# Refining a minibinder against a YbjN domain protein

The starting design was a helical, 78-residue minibinder modelled against a YbjN domain-containing protein from Bacteroidota.

Target: MTSIETVKQYIRHLCADIGVNADDIYNEQTGAWYFVQGSSTIEVFLTAQKNPEQEQQIFIRCMSPLCAIPRDIPKQFMLYKTALAINATYLGYKLTADESRGILCAVTERNIEGMDYTEMINLIRDLGFWAGKLDLFLKKEMLAS

Starting binder: MSEFEEILKKFKPKQFIQLLAKLARKGELTEEGKEFVAKHPERFIELYEKHKDEPNKNKVSASLMKEFGKEIFALAAR

Computed backbone of the complex, before any changes:
């Protein structure tokens, strides 16, 4: 059984393994730990979701900013169309618009129930790997249009 | 044209500025972010020199968040 406190211990363990203090990469205002992998930042946080059949479900969510959403409507349409095509093709993450920040993000999440340390590390690492690929691809795609 | 461009030319802090932009939740610094760097050239040069050869980008990120956490996230809000 994996609790919020257990996941926080996993985060502290990961931080120790990569040579940082978890408190030094945590932002209280966003509730996220900010990791760096290659050229990508990965924002990791816990969030609750109500389920009528369960009192509470806690998810770990990882987000990586990819690019600004263009204000030019034709370019914005092409970006969203590309994002939807990527979501239909690839597994393990999804592209989402974060309109509050005006950016496109790569996102993945899972229920913390039954999650072990290795699974958490893989969730974060895999997103960081794909975010790096996506960042380069989208930069090229936006330049071409 | 500006103090920002002179900083880039003289100290070559490109990768450091790119990391700052990512922490500000953008793919690149806005014009306001460039003005922030230009207003605080000595702070950024000092941090750049401290970290320019640091292979562990998480340590660089942690240092930036400790020094500029308030300012970095304010840049993202603009």
């Amino acid at each position: 059984m994996t609790s919020i406190e257990t996941v926080k211990q996993y985060i502290r363990h990961l931080c120790a393994d990569i040579g940082v203090n978890a408190d030094d990469i945590y932002n209280e205002q966003t509730g996220a730990w900010y990791f760096v992998q290659g050229s990508s930042t990965i924002e990791v946080f816990l969030t609750a979701q109500k389920n009528p059949e369960q009192e509470q479900q806690i998810f770990i969510r990882c987000m990586s900013p990819l690019c600004a959403i263009p204000r030019d409507i034709p370019k914005q349409f092409m970006l969203y169309k590309t994002a939807l095509a990527i979501n239909a093709t690839y597994l393990g993450y999804k592209l989402t618009a974060d309109e509050s920040r005006g950016i496109l993000c790569a996102v993945t999440e899972r229920n913390i129930e039954g999650m072990d340390y290795t699974e958490m590390i893989n969730l974060i690492r895999d997103l960081g790997f794909w975010a790096g690929k996506l960042d380069l691809f989208l930069k090229k795609e936006m330049l071409a249009s | 044209m500006s103090e920002f461009e002179e900083i880039l030319k003289k100290f070559k802090p490109k990768q450091f500025i790119q990391l700052l932009a990512k922490l500000a939740r953008k793919g690149e610094l806005t014009e306001e972010g460039k003005e922030f760097v230009a207003k605080h050239p000595e702070r950024f040069i000092e941090l750049y020199e401290k970290h320019k050869d640091e292979p562990n980008k998480n340590k660089v990120s942690a240092s930036l968040m400790k020094e500029f956490g308030k300012e970095i996230f304010a840049l993202a809000a603009r």

Every structure and outcome here was computed, without experimental confirmation.

The binder's helix 5 lay across target residues I18, V20, I25, Y34 and V36. From its helix 2, L19 also touched target V36, while K22 and R25 formed salt bridges with target D135 and E43, respectively. This design was the first lead. All replacements refer to binder residues.

## 1. K59N

Binder K59, in helix 5, rested against target V20. Relative to the current lead, K59N weakened the predicted association and was dropped. No reliable pose emerged, but asparagine may have been too short and polar to cover the valine.

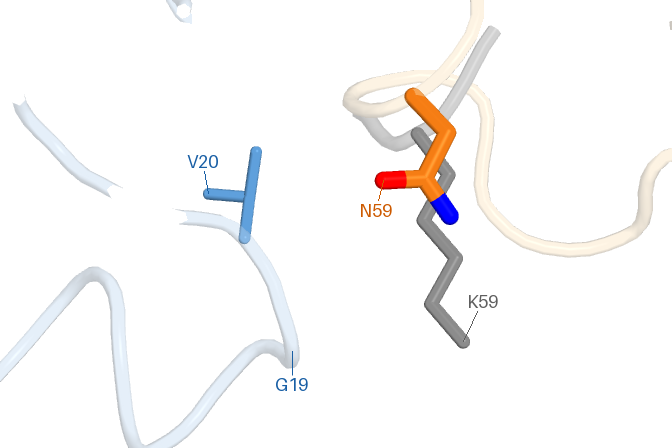
K59N near target G19 and V20, with the old side chain gray, the new one orange and target residues blue. Dashes in these pictures mark polar contacts in a single prediction; only those that persist from model to model count as bonds in the text.

## 2. N56L

Binder loop residue N56 hydrogen-bonded to the backbone of target I18. Once N56L was introduced, the modelled interaction weakened sharply, and the lead stood. The pose was uncertain, though leucine's inability to form side-chain hydrogen bonds offers a likely explanation.

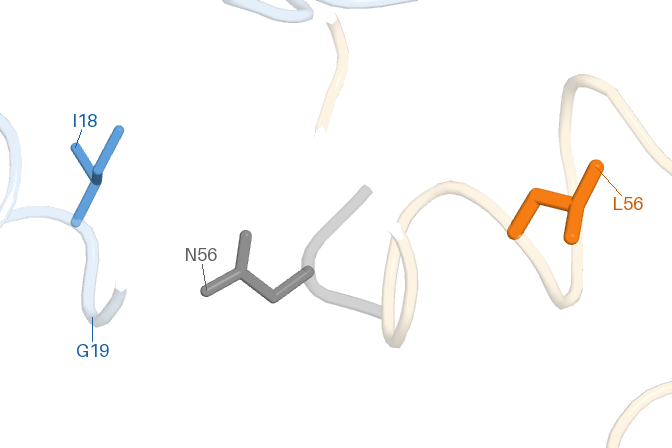
N56L laid onto the earlier pose, beside target I18 and G19.

## 3. S61N/S63A/A76P

Binder S61 grazed target Y34 and V36, while the binder's S63 and A76 had no lasting contacts. Predicted affinity rose with S61N/S63A/A76P, making this candidate the current lead.

In a shifted pose, N61 hydrogen-bonded to the target's Y34 backbone and leaned on V36, while P76 met target T30 and R101. Binder R25 switched from target E43 to D135, and binder K26 bonded to the target's S39 backbone. Asparagine's reach or proline's rigidity may have helped, but neither was tested alone.

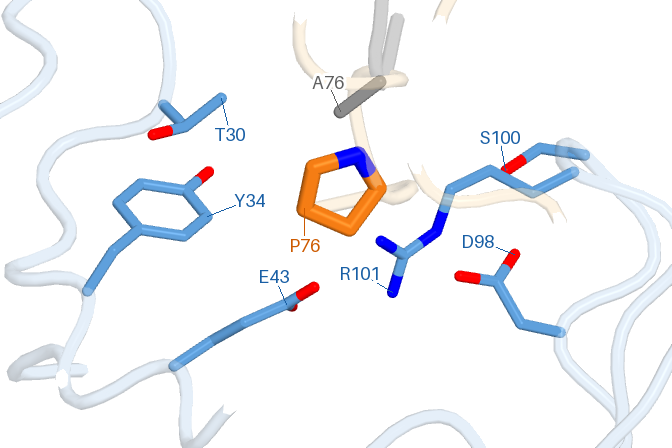
A76P near target T30, D98, S100 and R101, with the old binder laid onto the new pose.

## 4. R25L/L75D

Binder R25 paired with target D135, and binder L75 touched target T30. R25L/L75D did not appreciably alter the predicted association and was not kept. L25 lost the salt bridge, while D75 retained its contact and added a backbone hydrogen bond to target R101. Gains and losses may have balanced.

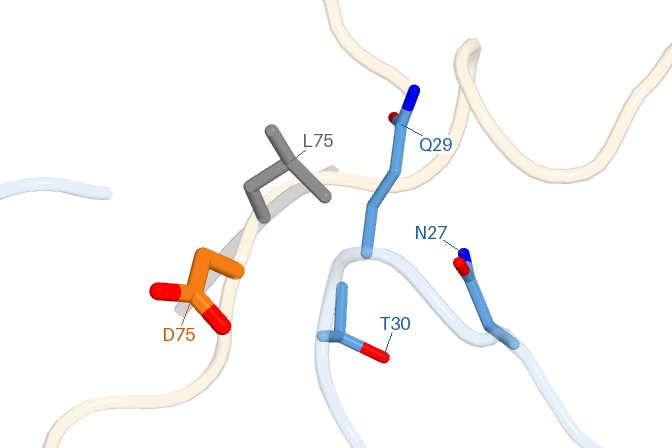
L75D beside target N27, Q29 and T30.

## 5. M65F/R78N

Binder M65 nestled against target I25 and Y34, while the terminal R78 bonded to the target's T30 backbone and touched F45. With M65F/R78N, the computed interaction weakened, leaving the lead unchanged. No dependable pose resulted. A rigid ring might fit less well than flexible methionine, or asparagine might lack arginine's reach.

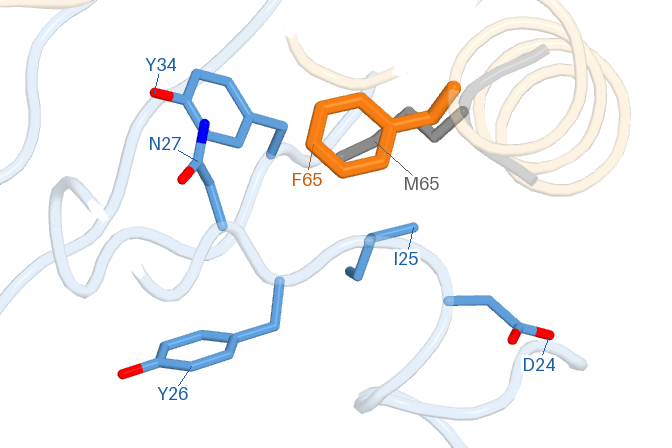
M65F near target I25, N27 and Y34.

## 6. A62L/A74S

Binder A62 brushed target D24 and I25, and binder A74 lay against target R101. Predicted affinity fell steeply with A62L/A74S, which was discarded. The binder could not be placed confidently. Leucine may have crowded helix 5, although serine could have contributed.

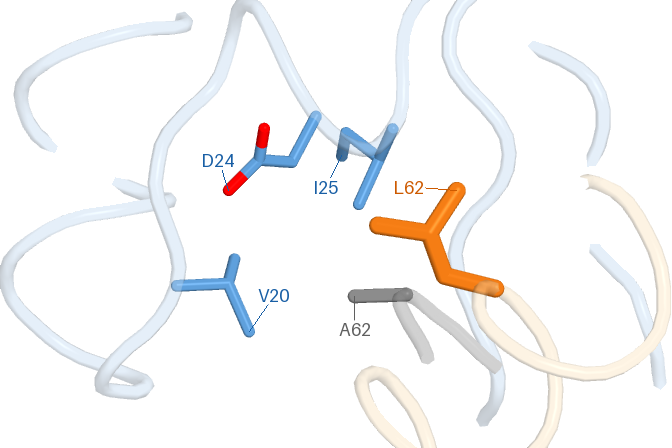
A62L beside target V20, D24 and I25.

## 7. K22N/E71R

Binder K22 touched target S39, whereas binder E71 had no regular partner. K22N/E71R strengthened the predicted association and became the current lead. N22 only skimmed target S39, R71 remained unengaged, and binder L19 regained its starting contact with target V36. These contacts did not clearly explain the gain.

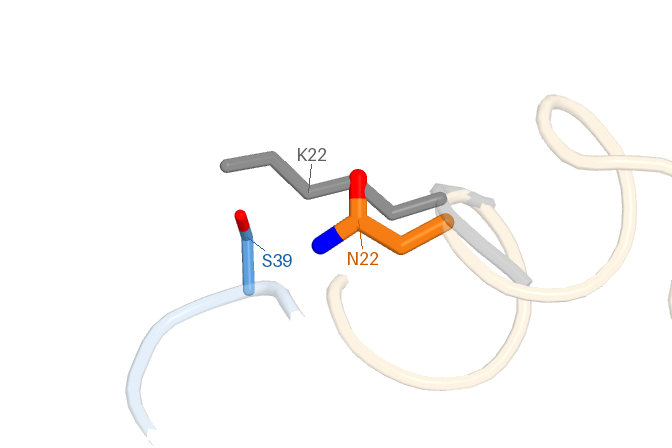
K22N beside target S39.

## 8. N56L/K59G/N61L

Binder N56 and N61 bonded to the target backbone at I18 and Y34, respectively, and binder K59 touched target G19. Once N56L/K59G/N61L was introduced, the modelled interaction weakened greatly, and the candidate was dropped. Its pose was unresolved. N56L had already been costly alone, so any harm from removing the second amide or placing glycine in a helix could not be separated.

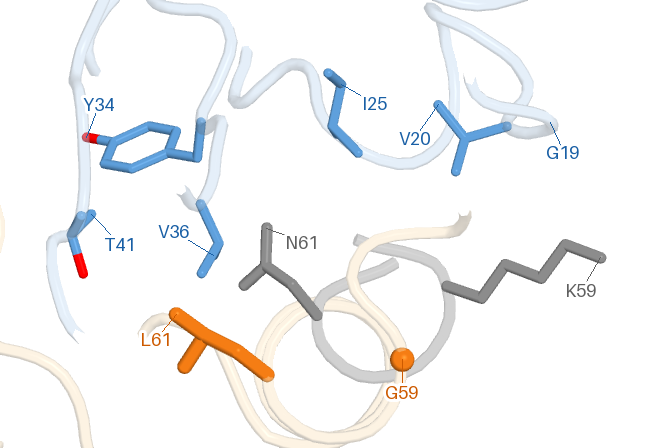
N61L and K59G near target G19, V20, Y34 and V36.

## 9. K26L/K66F

Binder K26 bonded to the target's S39 backbone, lay along P65 and L66, and paired with D135. Binder K66 formed a salt bridge with target D24. Expected affinity was much lower with K26L/K66F, so the lead remained. No trustworthy pose emerged, but removing the positive partners of both aspartates was a plausible cause.

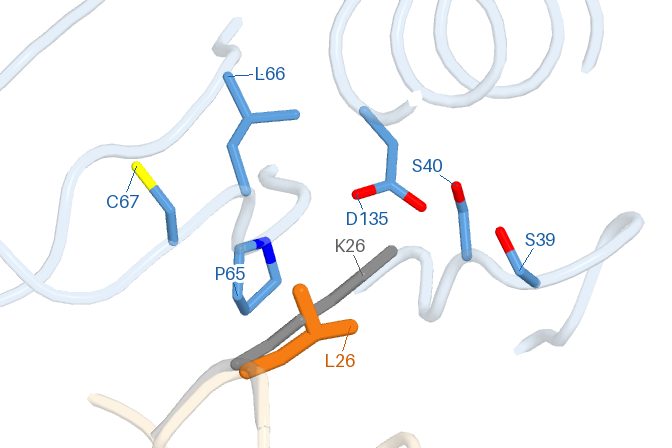
K26L laid onto the earlier pose, near target S39, P65, L66 and D135.

## 10. E28D/R78M

Binder E28 hydrogen-bonded to target T41 and touched target P65, while binder R78 engaged target T30 and F45. E28D/R78M left the predicted association about the same and was not adopted. D28 exchanged its hydrogen bond for a salt bridge with target R101, perhaps an even trade. M78 retained only target F45, suggesting that arginine's hydrogen bond was dispensable.

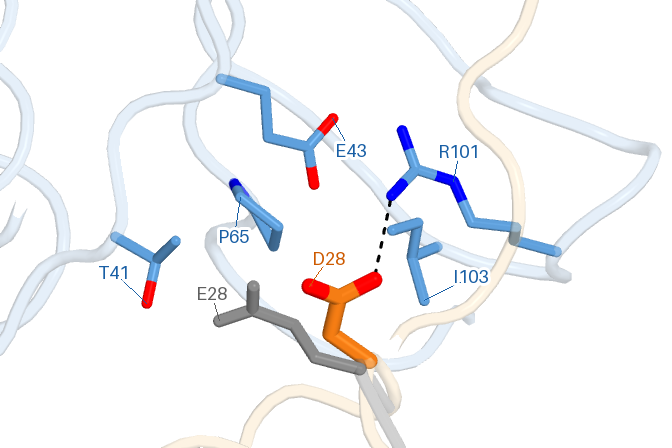
E28D near target T41, E43, P65 and R101.

## 11. I7L

Binder I7, in helix 1, made no sustained target contact. With I7L, the computed interaction strengthened, and this candidate became the current lead. L7 also stayed off the interface, although binder L75 gained a backbone hydrogen bond to target S100. The benefit was presumably indirect, perhaps through the binder's internal packing.

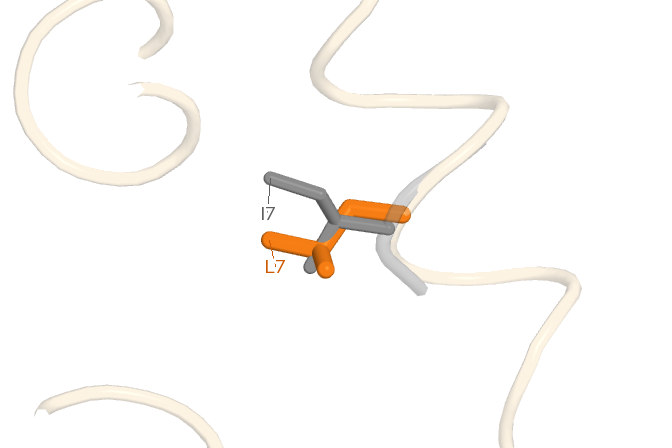
I7L, with no target residue close enough to draw.

## 12. K26F/N61I

Binder K26 still engaged target S39, P65, L66 and D135, and binder N61 held the target's Y34 backbone. Predicted affinity dropped markedly with K26F/N61I, which was set aside.

F26 lay against target P65 and I103, and I61 against target Y34 and V36, but both positions lost their polar bonds. Binder R25 also lost its salt bridge. Hydrophobic contact apparently could not compensate.

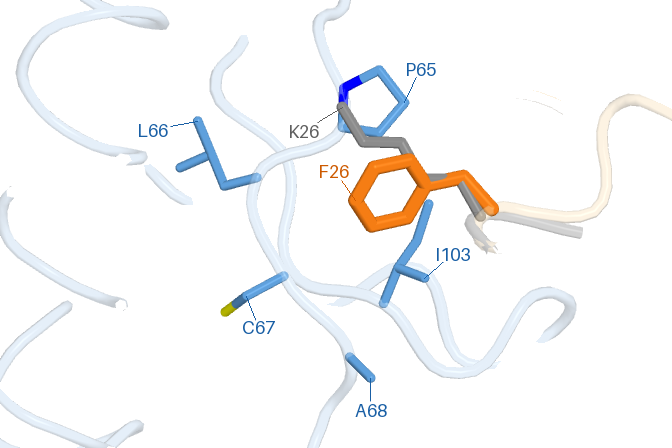
K26F near target P65, L66 and I103, with the old binder laid onto the new pose.

## 13. N22L/R25K

Binder N22 lightly touched target S39, and binder R25 paired with target D135 near target K139. Relative to the current lead, N22L/R25K greatly weakened the predicted association and was rejected.

L22 settled against target S39, but neither K25 nor its neighbour K26 bridged to target D135, and K25 remained near the like-charged target K139. Keeping a positive charge may have been insufficient without arginine's geometry, though leucine's role was not isolated.

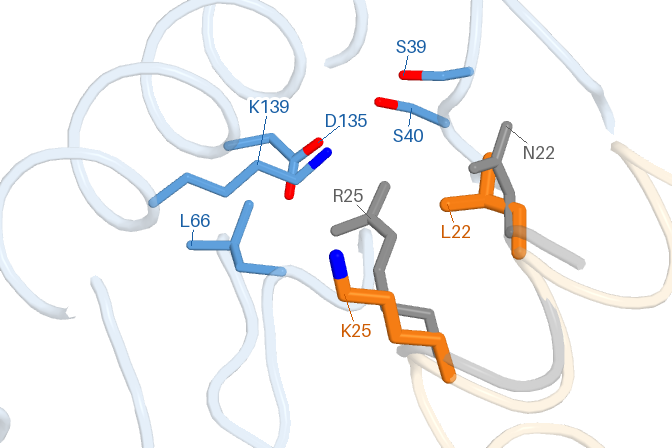
R25K and N22L near target S39, D135 and K139.

## 14. K14G/F16L

Neither binder K14, in a loop, nor F16, in helix 2, consistently touched the target. Once K14G/F16L was introduced, the modelled interaction strengthened, and both replacements were carried forward.

Both new residues stayed off the interface. Binder R78 gained a salt bridge with target E43, while binder K57 lost a hydrogen bond to the target's G38 backbone. The binder may have settled differently, but the contacts left the cause unclear.

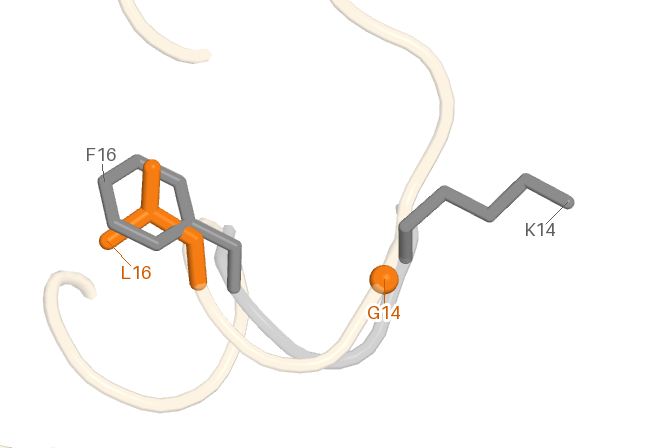
K14G and F16L, with no target residue close enough to draw.

## 15. A62K/A77N

Binder A62 now touched target V20, and binder A77 made backbone hydrogen bonds to target D98 and S100. A62K/A77N lowered the expected affinity and was not kept. N77 preserved those bonds, and K62 added a salt bridge with target D24. The cost of accommodating lysine may have outweighed that pairing.

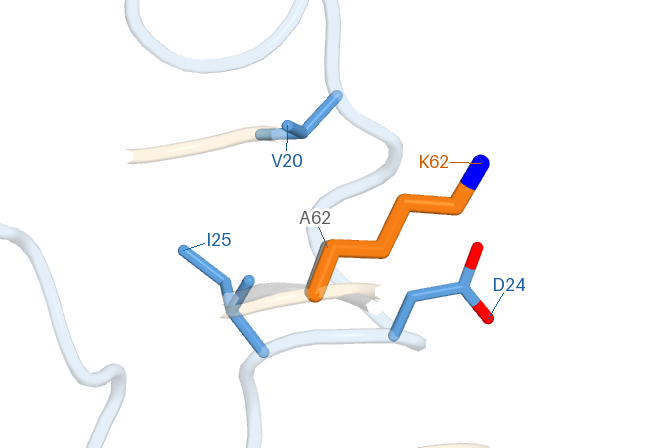
A62K beside target V20, D24 and I25.

## 16. N22F/A62E

Binder N22 and A62 rested on target S39 and V20, respectively. N22F/A62E severely weakened the predicted association, and the lead held.

F22 covered target S39 and S40, while binder K26 and E28 lost their hydrogen bonds. E62 bonded to the target's N21 backbone but sat near its negative D24. Charge repulsion, disruption around helix 2, or both could have been responsible.

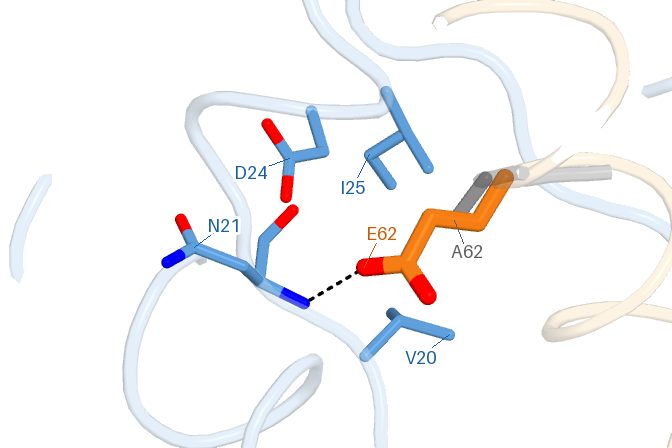
A62E near target V20, N21, D24 and I25.

## 17. K26H/K57I

Binder K26 linked target S39 and D135, while binder K57 lay against target V36 and G38. With K26H/K57I, the computed interaction became far weaker, and the candidate was discarded. Its placement was uncertain. Histidine, shorter and mostly neutral, probably could not reproduce lysine's bonds, though K57I may also have mattered.

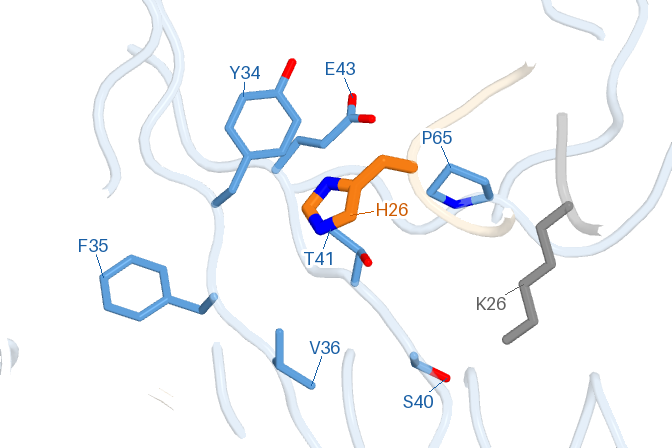
K26H laid onto the earlier pose, near target S40, T41, E43 and P65.

## What the predictions favored

Candidate 14 was best overall, with far stronger predicted binding than the start. It carried I7L/K14G/F16L/K22N/S61N/S63A/E71R/A76P.

Final binder: MSEFEELLKKFKPGQLIQLLANLARKGELTEEGKEFVAKHPERFIELYEKHKDEPNKNKVNAALMKEFGKRIFALPAR

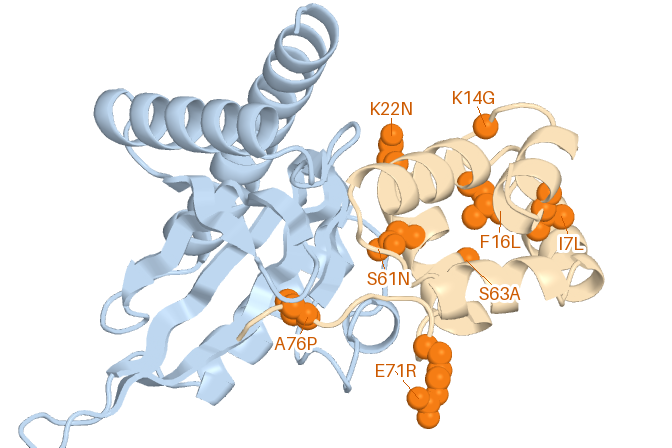
The final complex, with the target pale blue, the binder pale orange and side chains differing from the start as orange spheres.

The predictions favored asparagines at binder positions 56, 58 and 61, bonding to the target backbone at I18, V36 and Y34. Around them, the best design kept a long K59 and small A62 against target V20, a flexible, hydrophobic M65 against target I25 and Y34, and a positive K66 opposite target D24.

In helix 2, they favored R25 and K26 facing target D135. The binder's tail added P76 against target T30 and R101, backbone bonds to target D98 and S100, and a salt bridge from R78 to target E43. Replacements away from the interface also helped.

The predictions disfavored exchanging the binder's polar anchors at 26, 56 and 61 for hydrophobic residues, shortening K59, or enlarging A62, whatever the new charge. Among these, only N56L and K59N were tested alone, so the other cautions remain inferences from combined replacements.